Side-chain replacements in a minibinder against YceD

A leucine near the end of a helix, with acidic residues close by, marks this site on YceD, the large ribosomal RNA subunit accumulation protein of a gammaproteobacterium. The binder is a helical protein of 82 residues. All structures and binding outcomes here are computed predictions, and none has been measured.

Target sequence: MSTVAGAWLDAVSLAARQANVEREFALADFPRLADRLAVPDGRVAVRLALELIDGTPVGTLVVRARLPLVCQRCLRPMVHALESESRLALVADPDAAVPADAEAIATDPARVDLQALVEDELLLGLPVAARHGPGDDCVTGTDVTEATRRPFAGLGKLLKN

Starting binder: NPEEDRILEEISKALEELEEALRRYPDDEEIVTAIYLAARSLLLTPLRMEDQTTAAYLSVAEQAQELYLEAMRVKRRLEAQQ

Folding the sequences together gives this model.
Amino acid sequence: MSTVAGAWLDAVSLAARQANVEREFALADFPRLADRLAVPDGRVAVRLALELIDGTPVGTLVVRARLPLVCQRCLRPMVHALESESRLALVADPDAAVPADAEAIATDPARVDLQALVEDELLLGLPVAARHGPGDDCVTGTDVTEATRRPFAGLGKLLKN
Amino acid sequence: NPEEDRILEEISKALEELEEALRRYPDDEEIVTAIYLAARSLLLTPLRMEDQTTAAYLSVAEQAQELYLEAMRVKRRLEAQQ
């Protein structure tokens, strides 16, 4: 259930144990994506590996998702594969010294909202103007009329991969 | 809206400076990493704005994402260093 998956994390405790946290979300769990998706269907796979660096919880956050979008060139459905890896220092004071390769995230490190961090990663990877990649079945506007009657009929199969 | 336009203008100016720095120092791992992190931060601000339909927003958001992705590619190239 999507509402259970967003539980708070004690990153201090988890980092002290060098824990790996794995979660799965529904794309529907992310309200800021809702207007950008062609359909609400899809899953988001998340891994957060935590460690302490000089007493600071630092997480390596990996997010994987297949995003159902509308191609802005041909207006037909497409799937955008998203994979991100980011390095986050979870600190109460965002001006605190953190590793040079980590982004400082202002948060209570004992009460981290993983779902919010994942939403940021999804937003960063969401193309502003989505288009089919080279070699995909992207047509110009000449056949759009037939496609626009049933633009999303095949997305369910694509999202299963 | 006027406040968001001012913020977008400031972001655009910062992106131009980062783009120039990336062109000047594409092989400096520390500078490229800093550009990547800065571009990432500059992209997150407009992605949280309420009005994402204006031409100014779309232009700045696309500029920011292009820089973020280019800095990431350069950073990964340097890390792969053979």
């Amino acid at each position: 259930m999507s509402t259970v998956a967003g539980a708070w994390l004690d990153a201090v405790s988890l980092a002290a144990r060098q824990a790996n946290v794995e979660r799965e979300f529904a794309l529907a769990d992310f309200p800021r994506l809702a207007d950008r998706l062609a359909v609400p269907d899809g899953r988001v796979a998340v891994r957060l590996a935590l460690e302490l660096i000089d007493g600071t919880p630092v997480g390596t956050l990996v997010v994987r998702a297949r995003l159902p979008l509308v191609c802005q060139r041909c207006l037909r459905p497409m799937v955008h594969a998203l994979e991100s890896e980011s390095r986050l220092a979870l600190v109460a004071d965002p001006d605190a010294a953190v590793p040079a390769d980590a982004e400082a995230i202002a948060t209570d490190p004992a009460r981290v909202d993983l779902q919010a961090l994942v939403e940021d990663e999804l937003l960063l990877g969401l193309p502003v103007a989505a288009r089919h990649g080279p070699g995909d079945d992207c047509v110009t506007g000449t056949d759009v009329t037939e496609a626009t009657r049933r633009p999303f009929a095949g997305l369910g199969k694509l999202l299963k991969n | 809206n006027p406040e968001e336009d001012r913020i977008l203008e400031e972001i655009s100016k910062a992106l131009e400076e980062l783009e120039e720095a990336l062109r000047r120092y594409p092989d400096d791992e520390e500078i490229v990493t800093a550009i990547y992190l800065a571009a990432r931060s500059l992209l997150l601000t407009p992605l949280r704005m309420e009005d994402q339909t204006t031409a100014a927003y779309l232009s700045v958001a696309e500029q920011a994402q292009e820089l973020y992705l280019e800095a990431m590619r350069v950073k990964r190239r340097l890390e792969a260093q053979q």

That leucine is target L124, and binder helix 2 initially covers it with L43, L44 and L47. On the same helix, R40 forms salt bridges with target E103 and E121, R48 pairs with target D120, and T33 and L37 rest against the target loop around D101. From binder helix 3, Q65 hydrogen-bonds to the target backbone at L124, L126 and V128. Each new design is made from, and compared with, the best so far, which we call the working design.

1. S12D/L69F changes positions in helices 1 and 3, neither in steady contact with the target. The variant is predicted to bind more avidly than the starting binder and becomes the working design, carrying both replacements forward. D12 makes no lasting contact, but F69 now lies against target G125. Glycine leaves the backbone accessible to a flat ring, which plausibly explains the gain, although D12 may contribute.

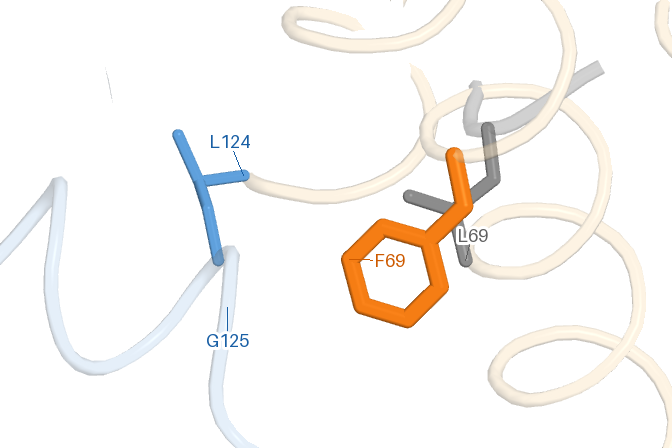
L69F beside target L124 and G125, with the old side chain gray, the new one orange and target residues blue. Each close-up shows one of several predicted models, with close polar atoms joined by dashes; only those that persist from model to model count as bonds in the text.

2. L43Y/F69L puts tyrosine in place of a leucine touching target L124 and removes the ring from target G125. Versus the working design, this is predicted to be the weaker binder. Y43 still meets target L124, as binder R40 now does too, but L69 has no steady partner. Losing the ring is a likely cost, though the bulkier tyrosine could also matter.

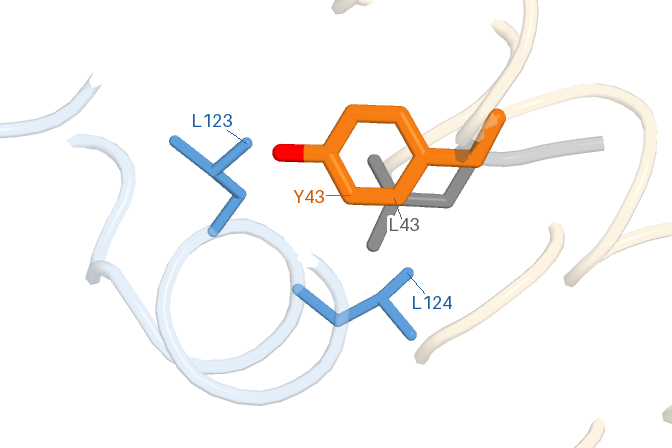
L43Y with target L123 and L124.

3. T33N/L44V/E62L alters residues that touch target D101, D120 and L124, and V128, respectively. The variant is expected to bind less tightly than the working design. L62 stays on target V128, but N33 loses its contact and V44 only grazes target L124. Valine is probably too short to fill the leucine's place, though its effect cannot be separated from the others.

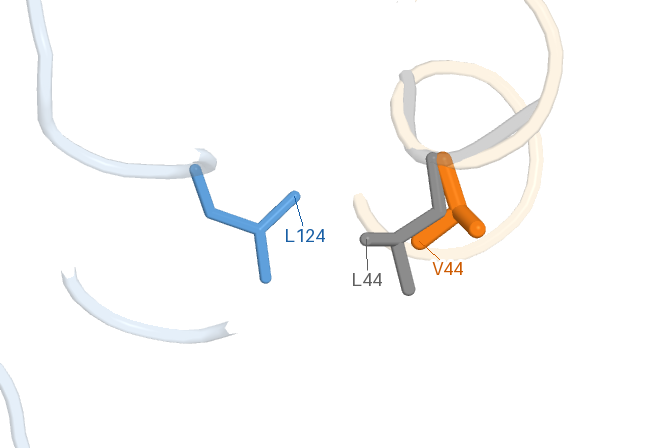
L44V near target L124, with the old binder superimposed on the new pose.

4. Y36S/L37R/R76K replaces a tyrosine bonded to the backbone of target E85, a leucine lying along target D101 to E103, and an arginine brushing target E83. As a result, much predicted affinity is lost. No reliable binding arrangement emerges. Arginine might seem suited to this acidic stretch, but its charge apparently cannot make up for the packing and hydrogen bonding removed.

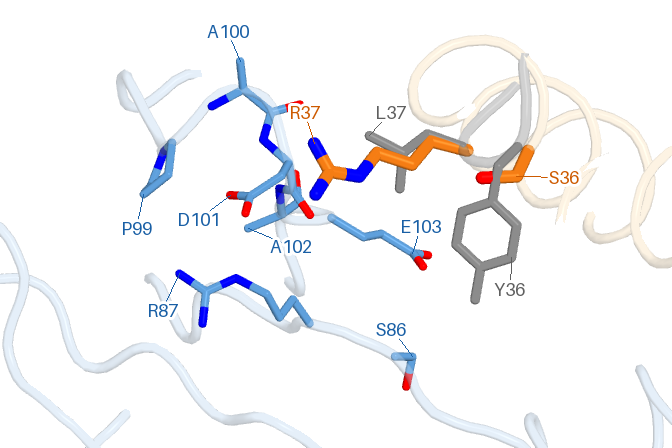
L37R and Y36S overlaid on the earlier pose, near target S86, R87 and P99 to E103.

5. L43M/E62Q/R76S changes side chains that meet target L124, V128 and, lightly, E83. The variant is predicted to bind less avidly than the working design. M43 keeps its contact, Q62 only skims target V128, and S76 holds nothing steadily. The binder also shifts, and its Q65 loses the hydrogen bond to target L124, suggesting that modest replacements can disturb a bond made elsewhere.

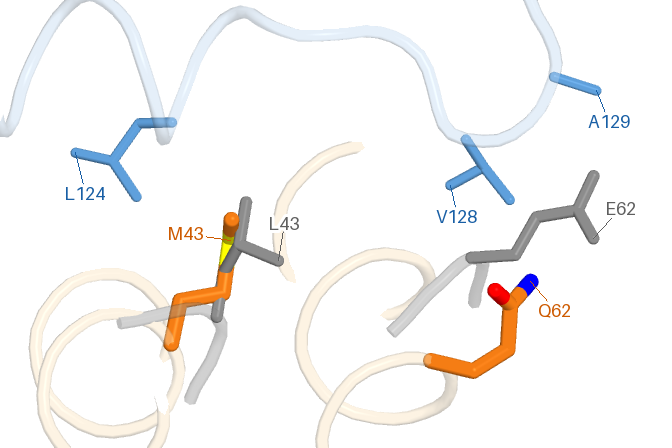
E62Q and L43M with target L124, V128 and A129.

6. R40Q/L58I neutralizes the arginine bridging target E103 and E121 and reshapes a leucine at the fringe of target V128. Against the working design, the variant is by far the weaker binder in the prediction. It cannot be placed on the target with confidence. Since binder L58 touches so little, the missing salt bridges are the more likely cause.

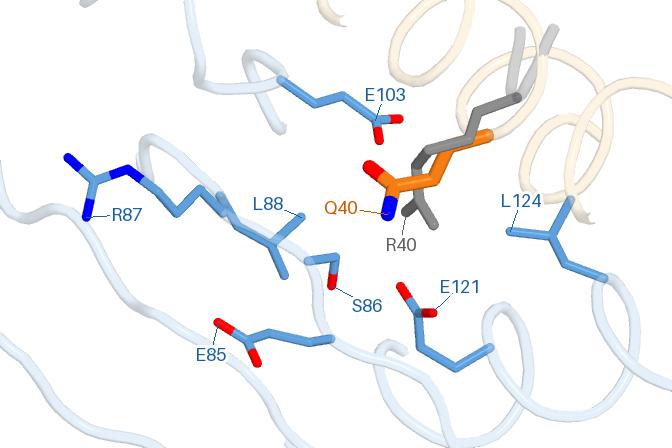
R40Q overlaid on the earlier pose, among target residues including E103, E121 and L124.

7. R40M/R48Y/Q65F replaces the arginines paired with target E103, E121 and D120, along with the glutamine bonded to the backbone of target L124, L126 and V128. This combination is expected to bind far less tightly than the working design. Its position on the target is unresolved. The new side chains presumably leave carboxylates and backbone groups without partners, but no single replacement can be blamed.

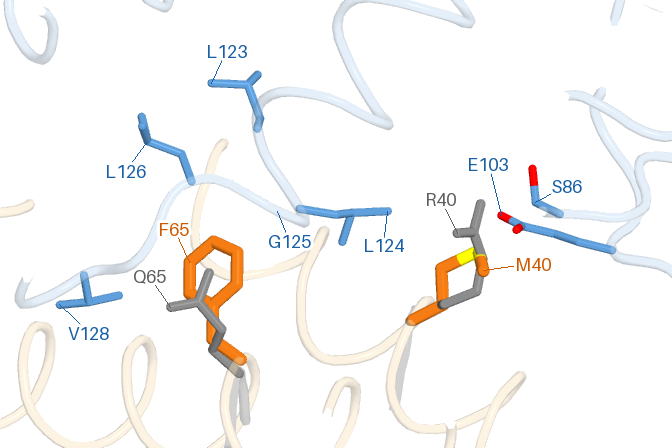
Q65F and R40M overlaid on the earlier pose, with target E103, L123 to L126 and V128.

8. L43Y/L44M/F69Y changes the leucines on target L124, the second also touching target D120, and the ring on target G125. With these replacements, computed affinity falls. Y43 reaches target V128 and bonds to the backbone of target L126, Y69 trades its glycine contact for a bond to the backbone of target L124, and M44 keeps the leucine's partners. Binder R40 gains contact with target L124, while binder L47 loses a backbone hydrogen bond to target R32. The added bonds may not repay those losses and the cost of taking hydroxyls out of water.

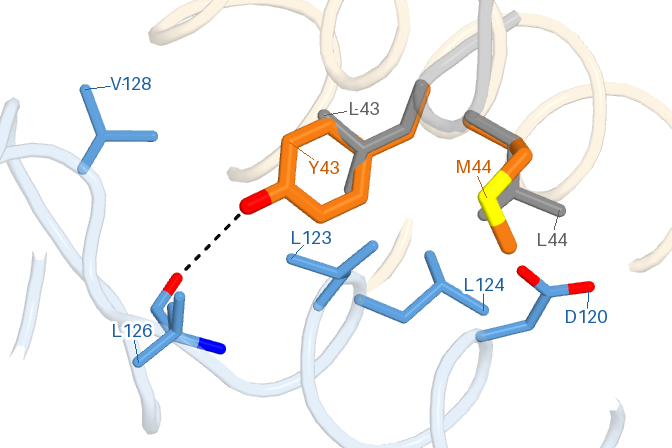
L44M and L43Y near target D120, L124, L126 and V128, with the old binder superimposed on the new pose.

9. L43V/L58M/F69W alters the residues on target L124, at the edge of target V128 and over target G125. The variant is modelled as binding less avidly than the working design. V43 retains its contact and M58 drifts free, while W69 covers target G125 and P127 and bonds to the backbone of target L124. These contacts look richer and do not explain the decline.

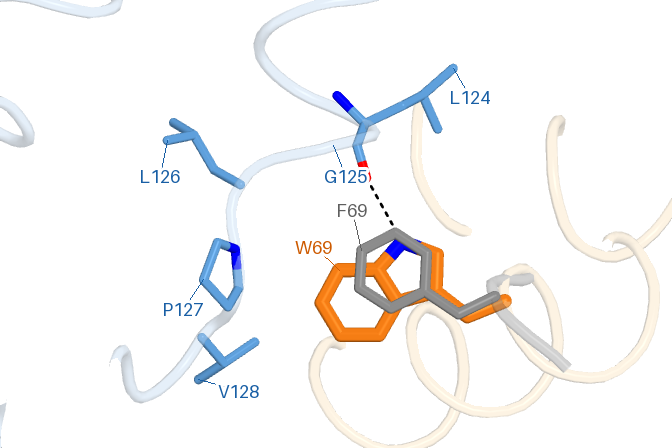
F69W beside target L124 to V128.

10. E62P/F69K replaces helix 3 residues resting on target V128 and G125. Versus the working design, this is predicted to be a much weaker binder. No dependable complex is obtained. Proline could distort the helix close to binder Q65, and lysine offers the target's glycine no flat face, so either may be responsible.

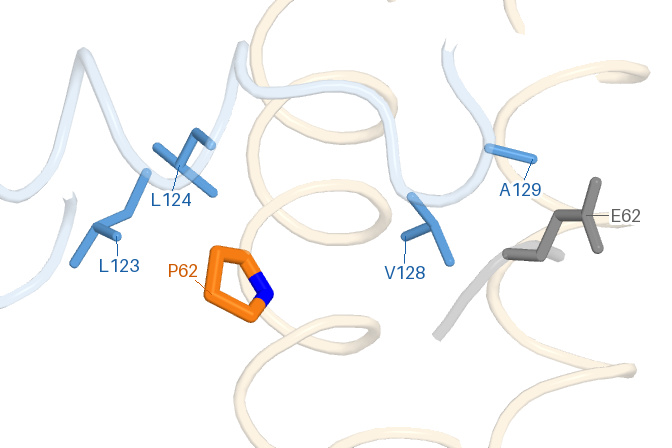
E62P overlaid on the earlier pose, near target L123, L124, V128 and A129.

11. Q65M/R76H exchanges the glutamine that bonds to the target backbone and leans on target P127, plus the arginine just reaching target E83. The variant is expected to bind far less tightly than the working design. M65 touches only target V128, and H76 has no steady partner. Methionine is similar to glutamine in size but lacks its amide, which points to the lost hydrogen bonds as the main cost.

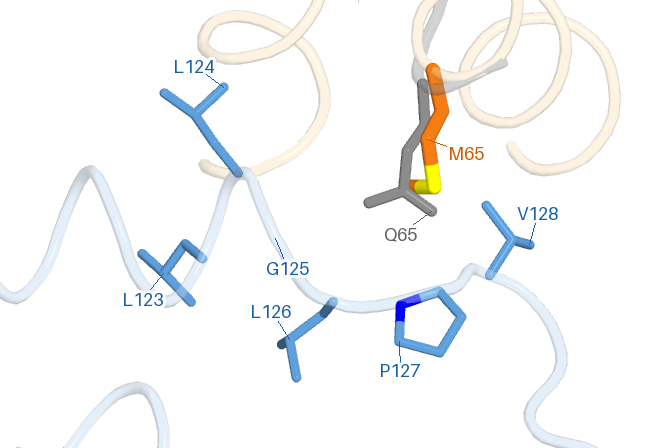
Q65M alongside target L123 to V128.

12. L37M/L44F/A61G changes the leucine along target D101 to E103, the leucine on target D120 and L124, and an alanine grazing target V128. As a result, predicted affinity drops sharply. The binding geometry becomes uncertain. Phenylalanine may crowd the target helix and glycine may loosen binder helix 3, with methionine's share unknown.

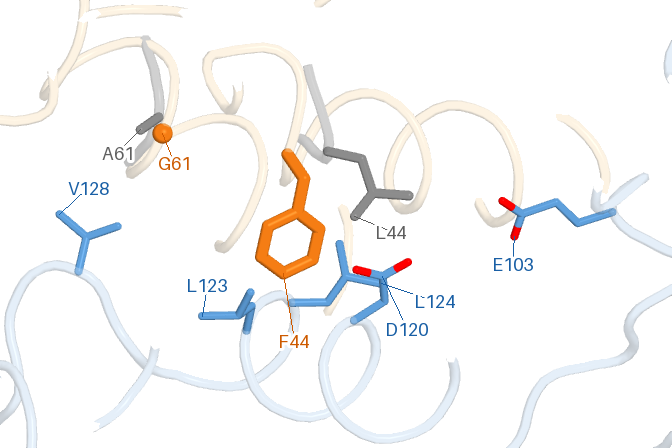
L44F and A61G overlaid on the earlier pose, with target E103, D120, L123, L124 and V128.

13. R40K/L44P replaces the arginine between target E103 and E121 and the leucine against target D120 and L124. The variant is predicted to bind far less avidly than the working design. It finds no convincing placement. Proline probably disrupts this part of helix 2 as well as its packing, so we cannot tell whether lysine alone could stand in for arginine.

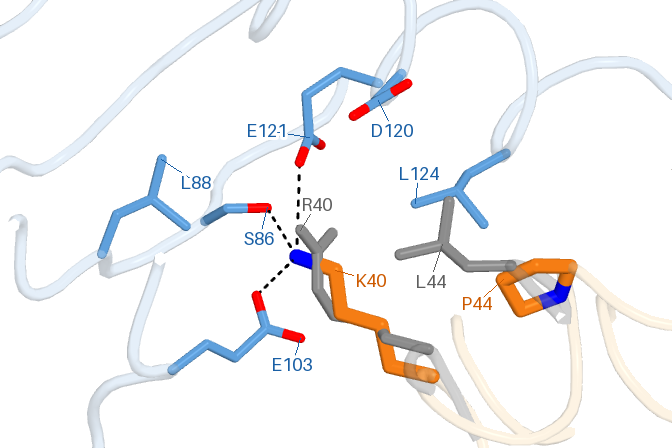
R40K and L44P with target residues including E103, D120, E121 and L124.

14. Y36L/L37M/R76Y alters the tyrosine bonded to target E85, the leucine beside target D101 to E103, and the arginine near target E83. Compared with the working design, it is computed to be much the weaker binder. Its contacts cannot be assigned reliably. Like serine, leucine at position 36 is unlikely to reproduce the tyrosine's hydrogen bond, but both of those designs also change binder L37.

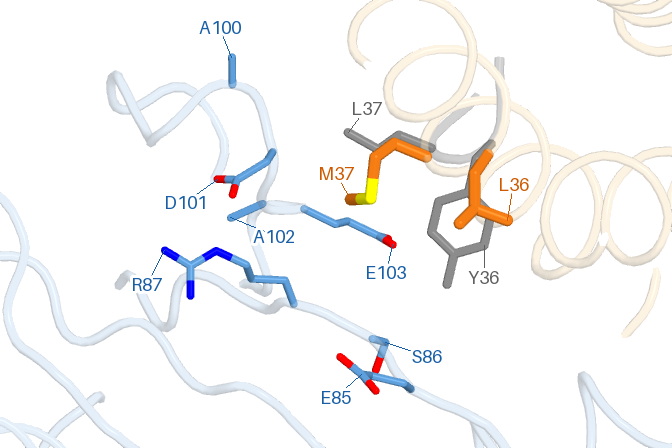
L37M and Y36L with target E85 to R87 and A100 to E103.

15. E16T/E20A/P46I replaces two glutamates in helix 1 and a proline in helix 2, none in steady contact with the target. The variant is expected to bind far more tightly and becomes the working design, with all three replacements kept. The new residues also stay off the target, but binder R40 now nestles against target E103 and L124. The effect is presumably indirect: removing proline may regularize the main binding helix, and shedding negative charge may ease the approach to an acidic site.

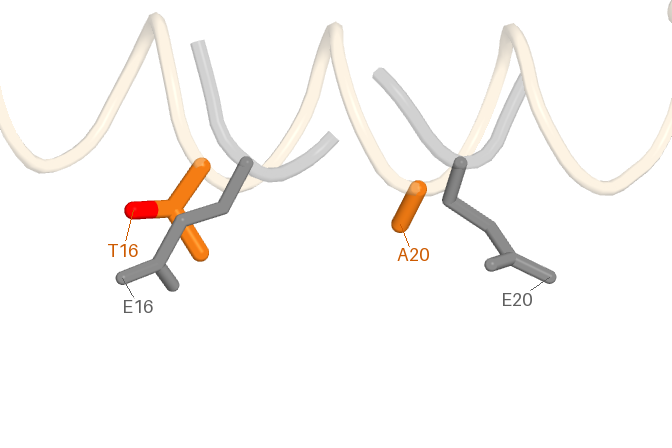
E16T and E20A, with no target residue near enough to be drawn.

16. R48T/A56D/L58V changes an arginine paired with target D120 but close to the like charge of target R32, an alanine without steady contact, and a leucine skimming target V128. Predicted affinity is lost relative to the new working design. T48 just brushes target R32, D56 has no partner, V58 remains marginal, and binder E62 gains contact with target V128. The missing salt bridge, the added negative charge or valine's poor fit in a helix could each contribute.

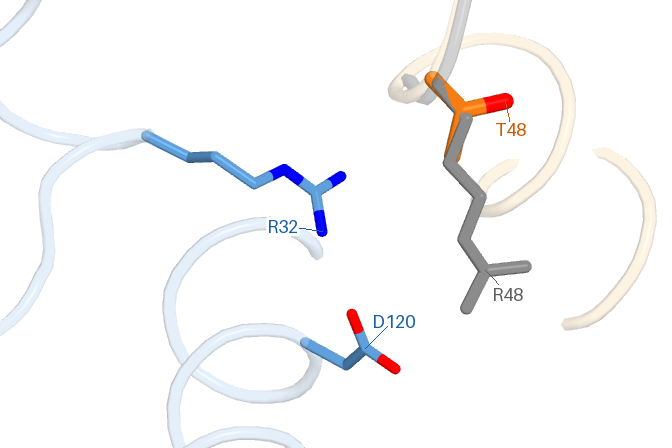
R48T with target R32 and D120.

17. T33I/R48T/E50K replaces the threonine on target D101, the same arginine, and a loop glutamate with no lasting target contact. The variant is predicted to bind about as well as the working design, which stays unchanged. I33 keeps the threonine's contact, while T48 and K50 make no steady ones. The salt bridge to target D120 therefore seems dispensable here, perhaps because repulsion from target R32 goes with it and E50K makes up the positive charge.

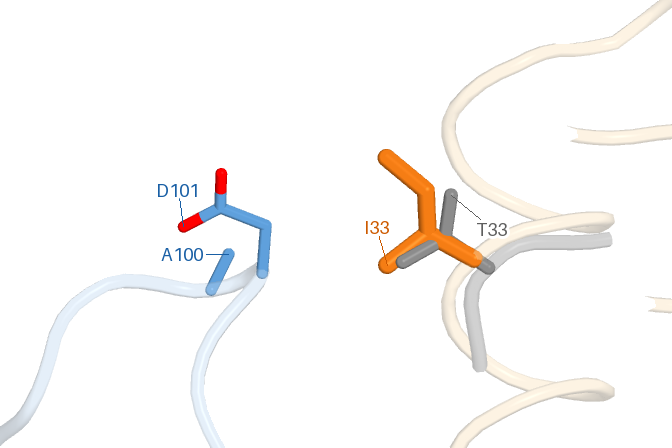
T33I beside target A100 and D101.

18. R40A/L44E truncates the arginine engaging target E103, E121 and L124 and puts glutamate in place of the leucine on target D120 and L124. Versus the working design, this is predicted to be a far weaker binder. No trustworthy bound structure results. A likely reading is that the target's acidic patch loses its counter-charge and faces another carboxylate where nonpolar packing used to be.

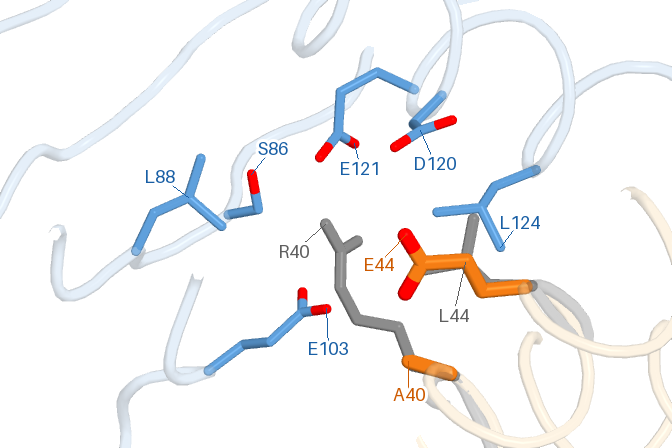
R40A and L44E overlaid on the earlier pose, near target E103, D120, E121 and L124.

The best overall is design 15, which carries S12D/E16T/E20A/P46I/L69F. It is predicted to bind far better than the starting binder, and its interface is modelled with confidence.

Final binder: NPEEDRILEEIDKALTELEAALRRYPDDEEIVTAIYLAARSLLLTILRMEDQTTAAYLSVAEQAQELYFEAMRVKRRLEAQQ

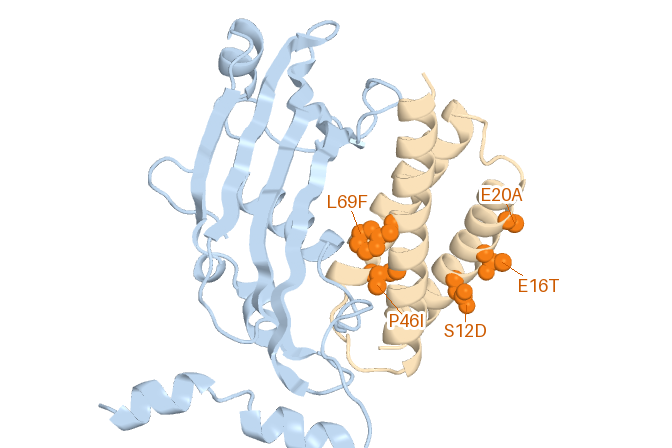
The final complex, with the target pale blue, the binder pale orange and side chains that differ from the start as orange spheres.

For this target, the predictions favor an arginine at binder position 40 to pair with target E103 and E121, leucines at binder 43, 44 and 47 around target L124, and a glutamine at binder 65 to hydrogen-bond with the adjoining target backbone. They also favor phenylalanine at binder 69 over target G125, and keeping binder Y36 and L37 against target E85 and the D101 loop. Binder positions 33 and 48 appear more adaptable. Because replacements always come in groups, each of these preferences is an inference.

Away from the contacts, the predictions favor a helix 2 without proline together with a less acidic helix 1. They argue against prolines in the binding helices, resizing or charging the central leucines, and removing the charge at binder 40 or the amide at binder 65. Extra hydrogen bonds from larger aromatic side chains do not by themselves ensure better predicted binding.